Client: My target is a nuclear pore complex subunit from Bacteroidota, possibly just one domain. What chemical problem does this site pose?

Consultant: It mixes exposed aromatic and aliphatic side chains with acidic and basic ones, across helices and loops. A binder has to cover the greasy parts without leaving buried charges unpaired. Every structure and every shift in binding discussed here is computed, with no measurement to confirm it.

Client: The target sequence is: MPLKTLLIEKTRQTPFIHFIPEEGLFKIGGRSIPENTFAFYEPVIAWLEDYVKDPAKVTVFEVHLEYFNTSSSKFILELFRKLQQVKNVSGSEFEVIWFYDKDDEEMMETGEDYRDLTGIPFKIVEA

My starting minibinder, 65 residues long, is: MTELELFIEPQERPFRRLVSRIKRRLERAAEEDEEIAPYVDDEGDEKDFYLFLMSVALERFAALQ

Computed backbone of the complex, before any changes:
Amino acid sequence: MPLKTLLIEKTRQTPFIHFIPEEGLFKIGGRSIPENTFAFYEPVIAWLEDYVKDPAKVTVFEVHLEYFNTSSSKFILELFRKLQQVKNVSGSEFEVIWFYDKDDEEMMETGEDYRDLTGIPFKIVEA
Amino acid sequence: MTELELFIEPQERPFRRLVSRIKRRLERAAEEDEEIAPYVDDEGDEKDFYLFLMSVALERFAALQ
């Protein structure tokens, strides 16, 4: 059974999630301060576990967050690491694009810290 | 100090910097919008993040061998 697009609408406390498996285009945006961070992210991670078994040739994960809490930071890293598993499939590639709004040095530096701490190749782009 | 320790040790300061920045930003957002009360980050959440990040660092180190 083909994997369906994962779509979660944003709320004041949770980001939108829009993962299009046939395009390899994956987006998370908005705010991430869920009341129960595990409950929010667990289905996203479970979906990704199926995706990485037969991924698109190129998977791009776009991140555009206004703010998030520390528990979300861990799950965001889990998303990066799970998606990176697409590289276990020969010829499949993975890229992160970390967006920051104009003049938002704090979010730009946050992306730089994630890149440095993970070794994952990030493009850090002004939105 | 082992090669592993030399690879891991520099991660501490950037990690603390990242967590501090995330917390400060959330606190400011809560000051500007009363409906967005910051959820108190659990000390366990911070430790879980650190441990997971260190597992990433271990995998990176192993790949260089």

The first step puts alanine in place of the binder's Asp41, a loop residue hydrogen-bonded to the target's Thr70.

Consultant: The design ranks about the same, so the start remains the running best, against which each step is judged until one beats it. Alanine keeps no steady contact, suggesting that those hydrogen bonds are dispensable.

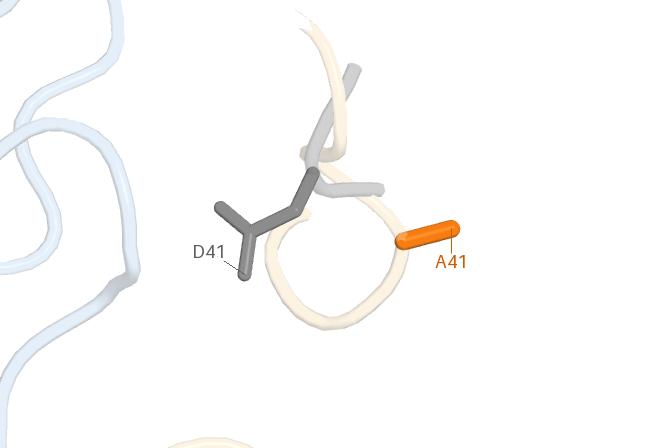
Alanine (orange) in place of Asp41 (gray, overlaid from the old binder), with no target residue, otherwise blue, near enough to draw. Only one of the repeated predictions is pictured each time, with dashes for its possible hydrogen bonds; the text follows the consensus of the predictions, so the two can differ.

Client: What about phenylalanine in place of Ile36 and proline in place of Asp48? Ile36, in helix 2, rests on the target's Ile33 and Tyr67; Asp48, in helix 3, grazes its Lys74.

Consultant: The pair is predicted to impair binding. Phe36 adds the target's Arg31, but the pose shifts and the binder's Phe49 and Phe52 lose some packing. Proline, which makes no steady contact, may distort the helix, though its effect is not isolated.

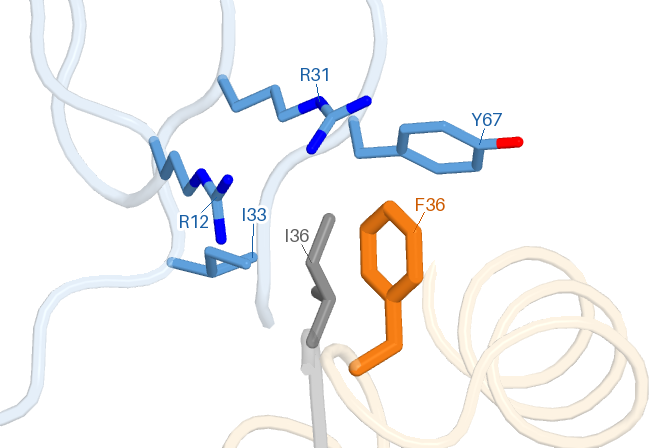
Phenylalanine in place of Ile36, with target Arg12, Arg31, Ile33 and Tyr67.

Client: Next, tyrosine in place of both Leu26 and Asp45. Leu26, in helix 1, meets the target's Ile33, Tyr67 and Asn69, and Asp45, in helix 3, its Ser71.

Consultant: That ranks worse. Tyr45 still touches Ser71, but Tyr26 keeps only Ile33, and the binder's Tyr39 loses the target's Gln13 and Ile33. Either new ring might be too bulky.

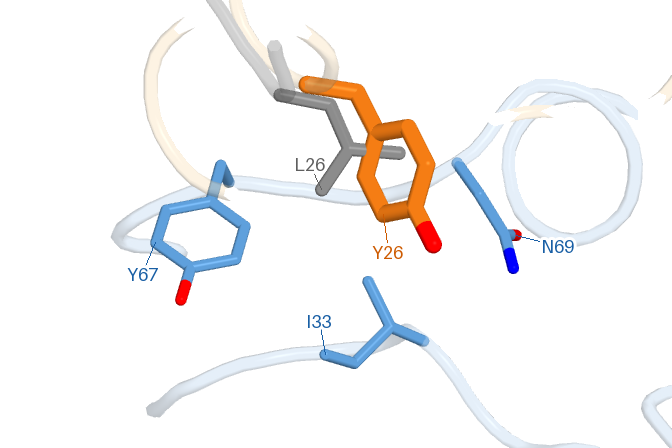
Tyrosine in place of Leu26, with target Ile33, Tyr67 and Asn69.

Client: And leucine in place of Phe52, which lies in helix 3 against the target's Lys74, Leu77, Glu78 and Arg81?

Consultant: This is predicted to improve binding and becomes the running best. Leucine keeps all four partners, and the binder's Val56 now reaches Leu77. The smaller side chain may let the helix settle more snugly against Leu77 and the carbon stems of its charged neighbours.

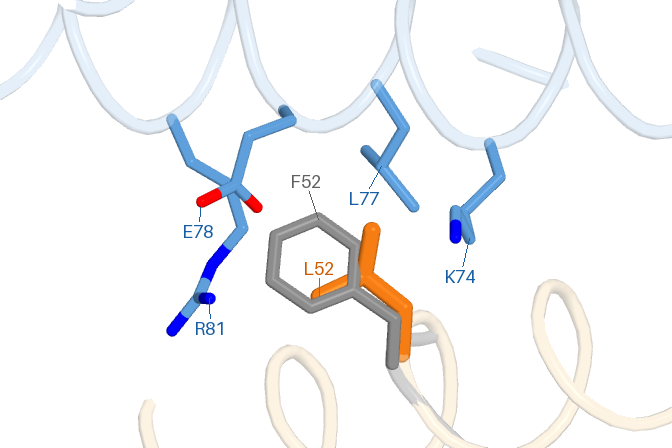
Leucine in place of Phe52, with target Lys74, Leu77, Glu78 and Arg81.

Client: Now methionine in place of Gln11 and threonine in place of Asp48? The old residues only brush the target's Leu117 and Lys74, respectively.

Consultant: The ranking holds level, so neither is kept. Met11 packs against Leu117 and Thr48 stays marginal, while the binder's Arg60 loses a hydrogen bond to the target's Asp116 backbone. Gain and loss may cancel.

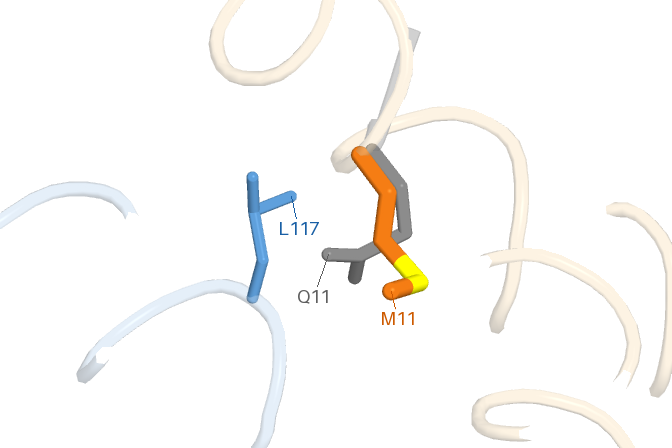
Methionine in place of Gln11, with target Leu117.

Client: Take isoleucine in place of Pro14 and valine in place of Ala29. In helix 1, Pro14 touches the target's Leu117 and Ala29 its Tyr67.

Consultant: The design ranks better, and both carry forward. Ile14 spans the target's Asp113, Asp116 and Leu117, while Val29 stays on Tyr67. Extra nonpolar surface could help at either spot, and removing proline may steady the helix, but the credit cannot be divided.

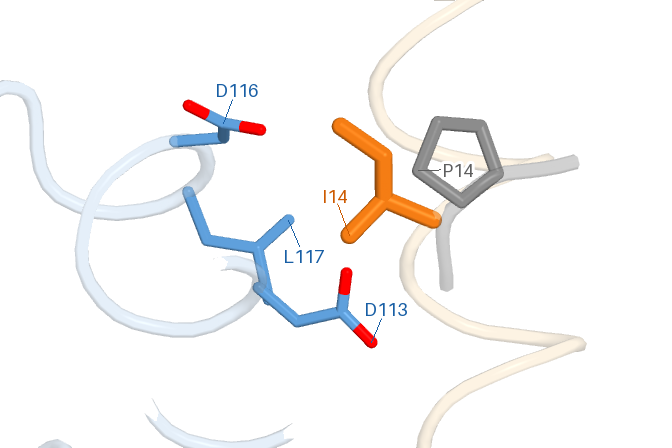
Isoleucine in place of Pro14, with target Asp113, Asp116 and Leu117.

Client: How about methionine in place of Leu26, which now contacts the target's Tyr67, Phe68 and Asn69?

Consultant: Predicted binding is essentially unchanged, and leucine stays. Methionine also reaches the target's Ile33, but the binder's Tyr39 lets go of it, so the contact may merely change hands.

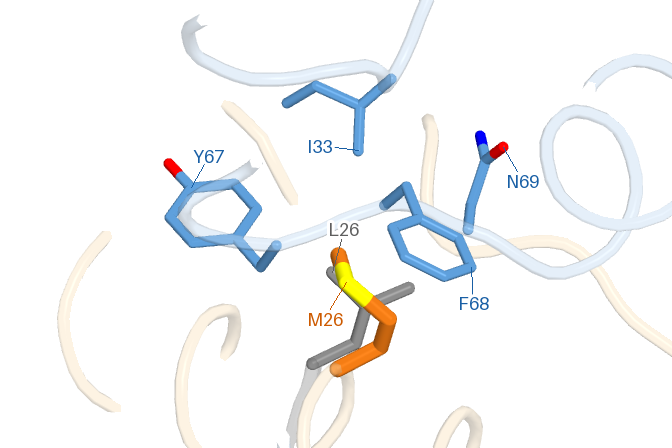
Methionine in place of Leu26, with target Ile33, Tyr67, Phe68 and Asn69.

Client: Arginine in place of Glu32, a helix 1 residue with no steady target contact?

Consultant: It ranks much the same and is dropped. Arginine finds no partner either, which probably explains why reversing the charge matters so little.

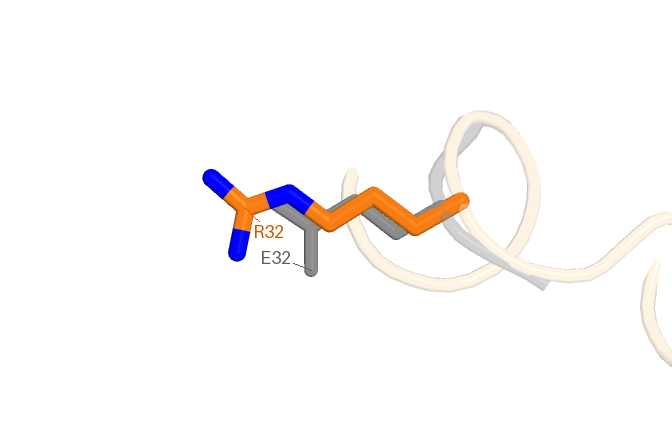
Arginine in place of Glu32, with no target residue near enough to draw.

Client: Then isoleucine in place of Leu26, on the target's Tyr67 to Asn69, and glutamate in place of Asp41, which touches its Asn69 and hydrogen-bonds to Thr70.

Consultant: Again the ranking is level, and neither stays. Ile26 sits on the target's Ile33 and Tyr67; Glu41 just skims Asn69. As with alanine, the Thr70 bonds seem expendable.

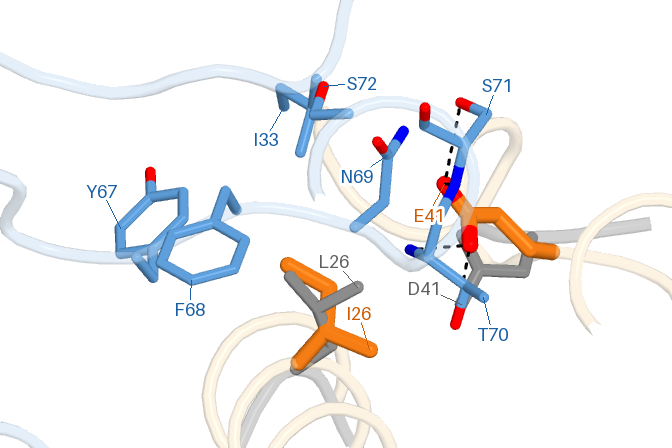
Isoleucine in place of Leu26 and glutamate in place of Asp41, with target Ile33, Tyr67, Phe68, Asn69 and Thr70.

Client: What of threonine in place of Leu26, on that same loop, and valine in place of Tyr39? In helix 2, Tyr39 covers the target's Gln13, Ile33 and Glu35, and its backbone bonds to Asn69.

Consultant: No clear change in binding is predicted, and the running best stands. Yet Thr26 only grazes the target's Phe68 and Asn69, and Val39 has no steady contact. The contacts do not explain this tolerance.

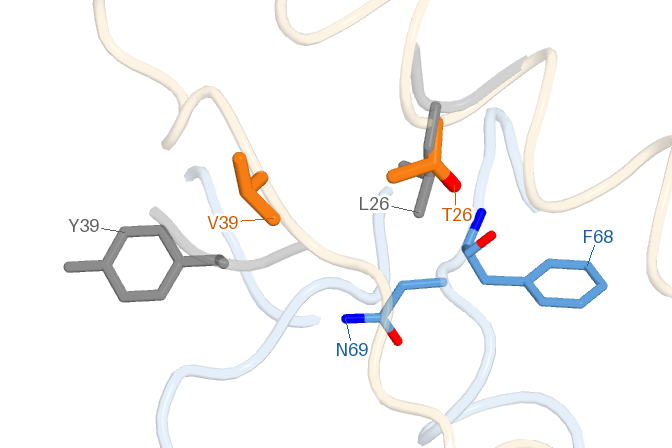
Valine in place of Tyr39 and threonine in place of Leu26, old binder overlaid, with target Phe68 and Asn69.

Client: Consider tyrosine in place of both Phe15 and Leu18, in helix 1. Phe15 brushes the target's Leu117; Leu18 lies on its Thr110, Asp113 and Tyr114.

Consultant: They rank on a par with the running best and are set aside. Tyr15 remains peripheral. Tyr18 adds the target's Phe68 and Leu117 and a hydrogen bond to Ser73, but the binder's Ile14, Arg17 and Arg21 each lose a contact, perhaps offsetting that.

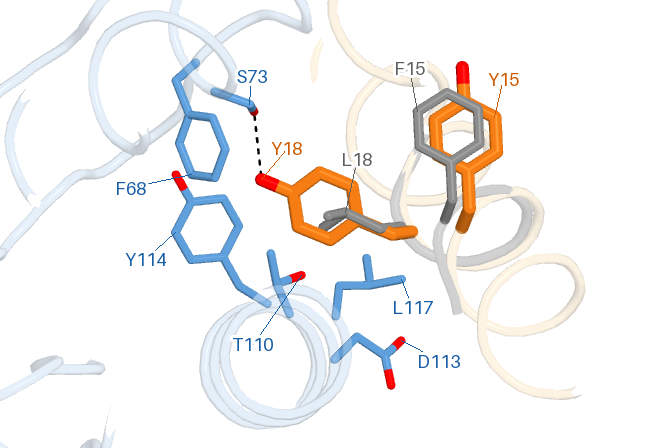
Tyrosine in place of Leu18 and Phe15, with target Phe68, Ser73, Thr110, Asp113, Tyr114 and Leu117.

Client: And phenylalanine in place of Ile36 by itself? Here the isoleucine touches only the target's Ile33.

Consultant: It ties, so isoleucine remains. The ring adds the target's Tyr67 without evident benefit. That points to proline as the earlier problem, although the surrounding design has changed since.

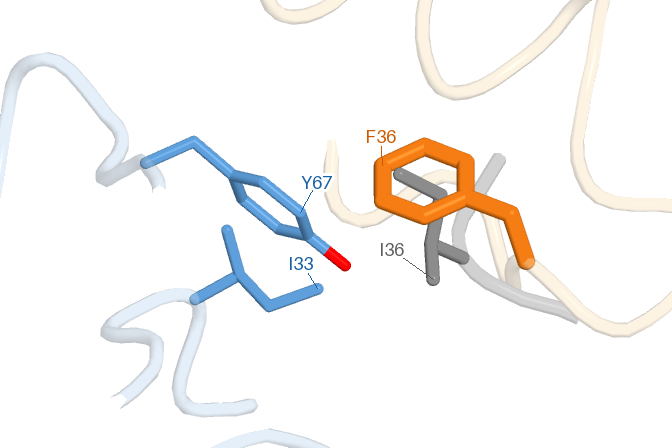
Phenylalanine in place of Ile36, with target Ile33 and Tyr67.

Client: Glutamate in place of Gly44, a loop residue with no steady hold on the target?

Consultant: The ranking barely moves, and glycine stays. Glutamate makes no lasting contact either, so it probably faces solvent, though a few contacts elsewhere slip.

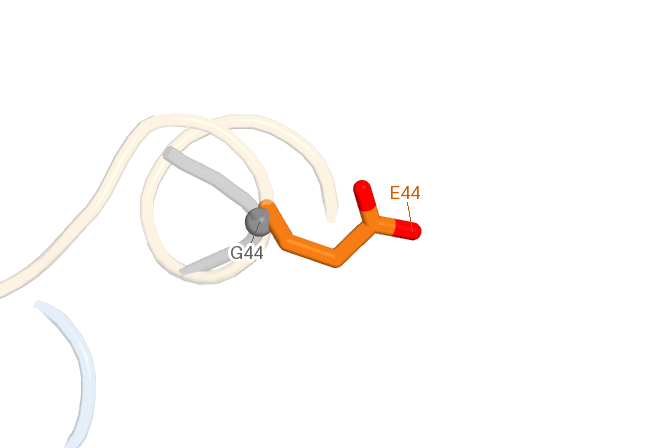
Glutamate in place of Gly44, with no target residue near enough to draw.

Client: Try glycine in place of Asp45 and phenylalanine in place of Leu53. In helix 3, Asp45 meets the target's Thr70 and Ser71, and Leu53 its Leu117.

Consultant: Together they are predicted to improve binding, giving a new running best. Gly45 hardly touches the target, Phe53 stays on Leu117, and the binder's Asp42 takes over from Asp41 at Asn69 and Thr70. Glycine may let the loop rearrange, or the ring may cover Leu117 better; neither is tested alone.

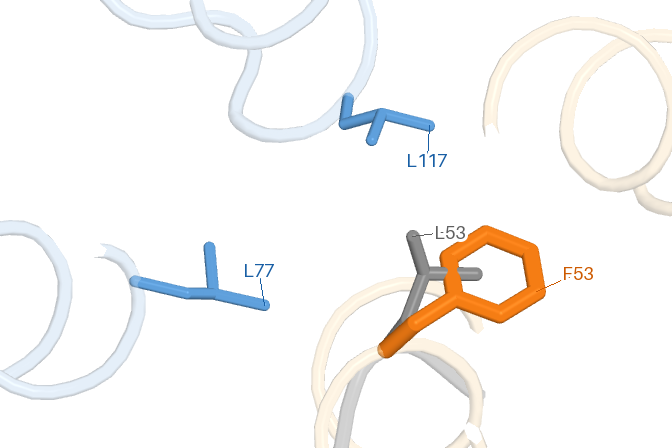
Phenylalanine in place of Leu53, with target Leu77 and Leu117.

Client: On that design, what about phenylalanine in place of Ile36, now on the target's Ile33 and Tyr67, with glutamate in place of the contact-free Gly44?

Consultant: The pair ranks no better or worse and is not kept. Phe36 trades Tyr67 for the target's Arg12 and Gln13, seemingly an even exchange, and Glu44 still has no partner.

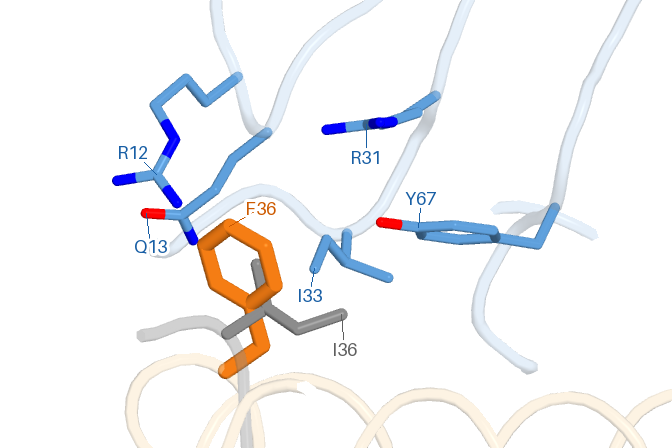
Phenylalanine in place of Ile36, with target Arg12, Gln13, Arg31, Ile33 and Tyr67.

Client: Methionine in place of Leu26, on the target's Tyr67 to Asn69, plus glutamate in place of Ser55, which hydrogen-bonds from helix 3 to its Arg81?

Consultant: Predicted binding stays about level, so neither is adopted. Met26 adds the target's Ile33 and Glu55 forms a salt bridge with Arg81, while the binder's Asp42 loses loop contacts. Arg81 already pairs with the binder's Glu59, so a second acid may add little.

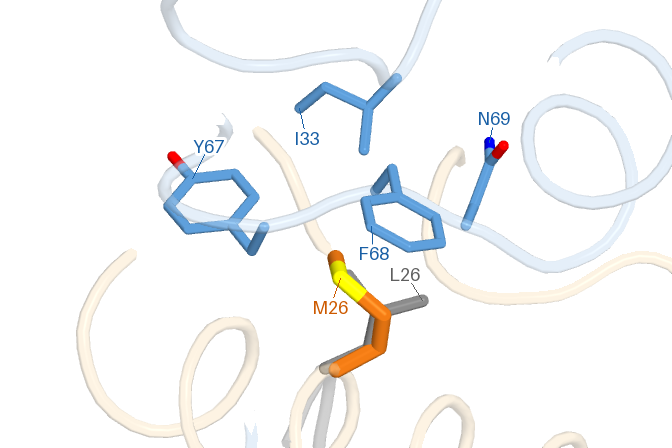
Methionine in place of Leu26, with target Ile33, Tyr67, Phe68 and Asn69.

Client: Suppose glutamate in place of Ser55, Arg81's partner, comes with phenylalanine in place of Ile36, from the target's Ile33 and Tyr67 patch.

Consultant: Another tie leaves the running best intact. The salt bridge returns and Phe36 again turns toward the target's Arg12 and Gln13. These contacts appear to substitute for the old ones without bettering them.

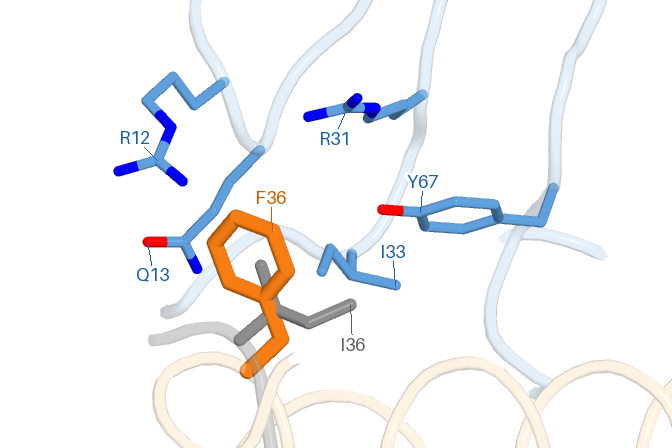
Phenylalanine in place of Ile36, with target Arg12, Gln13, Arg31, Ile33 and Tyr67.

Client: And methionine in place of Leu26 alone, where leucine still meets the target's Tyr67, Phe68 and Asn69?

Consultant: It ranks about the same, and leucine is retained. Methionine again adds the target's Ile33, while the binder's Phe49 loses Thr70. Longer reach apparently earns nothing here.

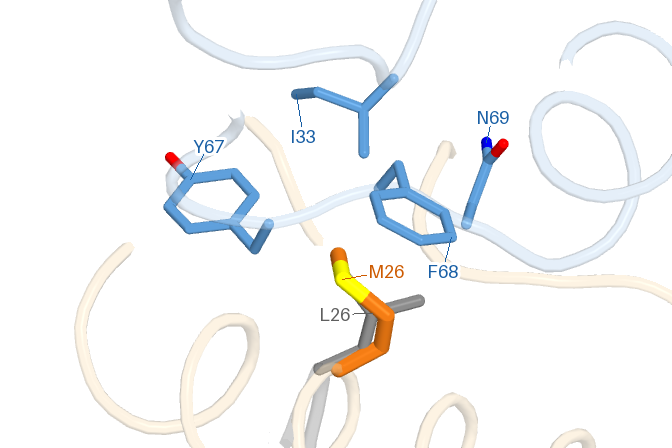
Methionine in place of Leu26, with target Ile33, Tyr67, Phe68 and Asn69.

Client: Which design comes out best overall?

Consultant: The one carrying the replacements Ile14, Val29, Gly45, Leu52 and Phe53. It ranks far better than the start, with a confidently predicted interface. Its sequence is: MTELELFIEPQERIFRRLVSRIKRRLERVAEEDEEIAPYVDDEGGEKDFYLLFMSVALERFAALQ

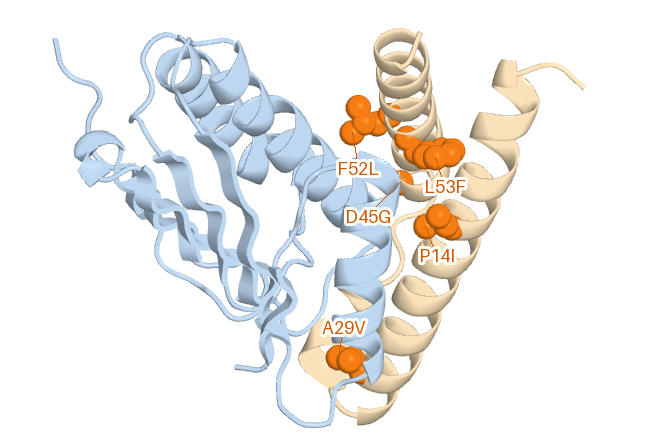
The final complex, target pale blue and binder pale orange, with side chains that differ from the start as orange spheres.

Client: So what does this target want from a binder?

Consultant: The predictions favor nonpolar packing on its helices, edged with matching charges. The binder's Leu18 and Phe49 meet the target's Tyr114, and Phe49, Leu52 and Val56 cover its Leu77. Leucine over phenylalanine at 52 is the only gain isolated to one replacement. Ile14 and Phe53 on the target's Leu117, Val29 on its Tyr67, and Gly45 are favored as members of pairs.

The binder's Arg17, Arg21, Arg25 and Arg28 answer the target's acidic Asp104, Glu106, Glu109 and Asp113, while the binder's Glu35 and Glu59 pair with Arg12 and Arg81. These salt bridges are modelled but never tested by replacement.

Binder positions 26, 32, 36, 39, 41, 44 and 55 tolerate some change without predicted gain, so extra contacts alone are a poor guide. The predictions argue against proline at 48 within helix 3 and against tyrosines at 26 and 45 together, though each warning rests on a paired step.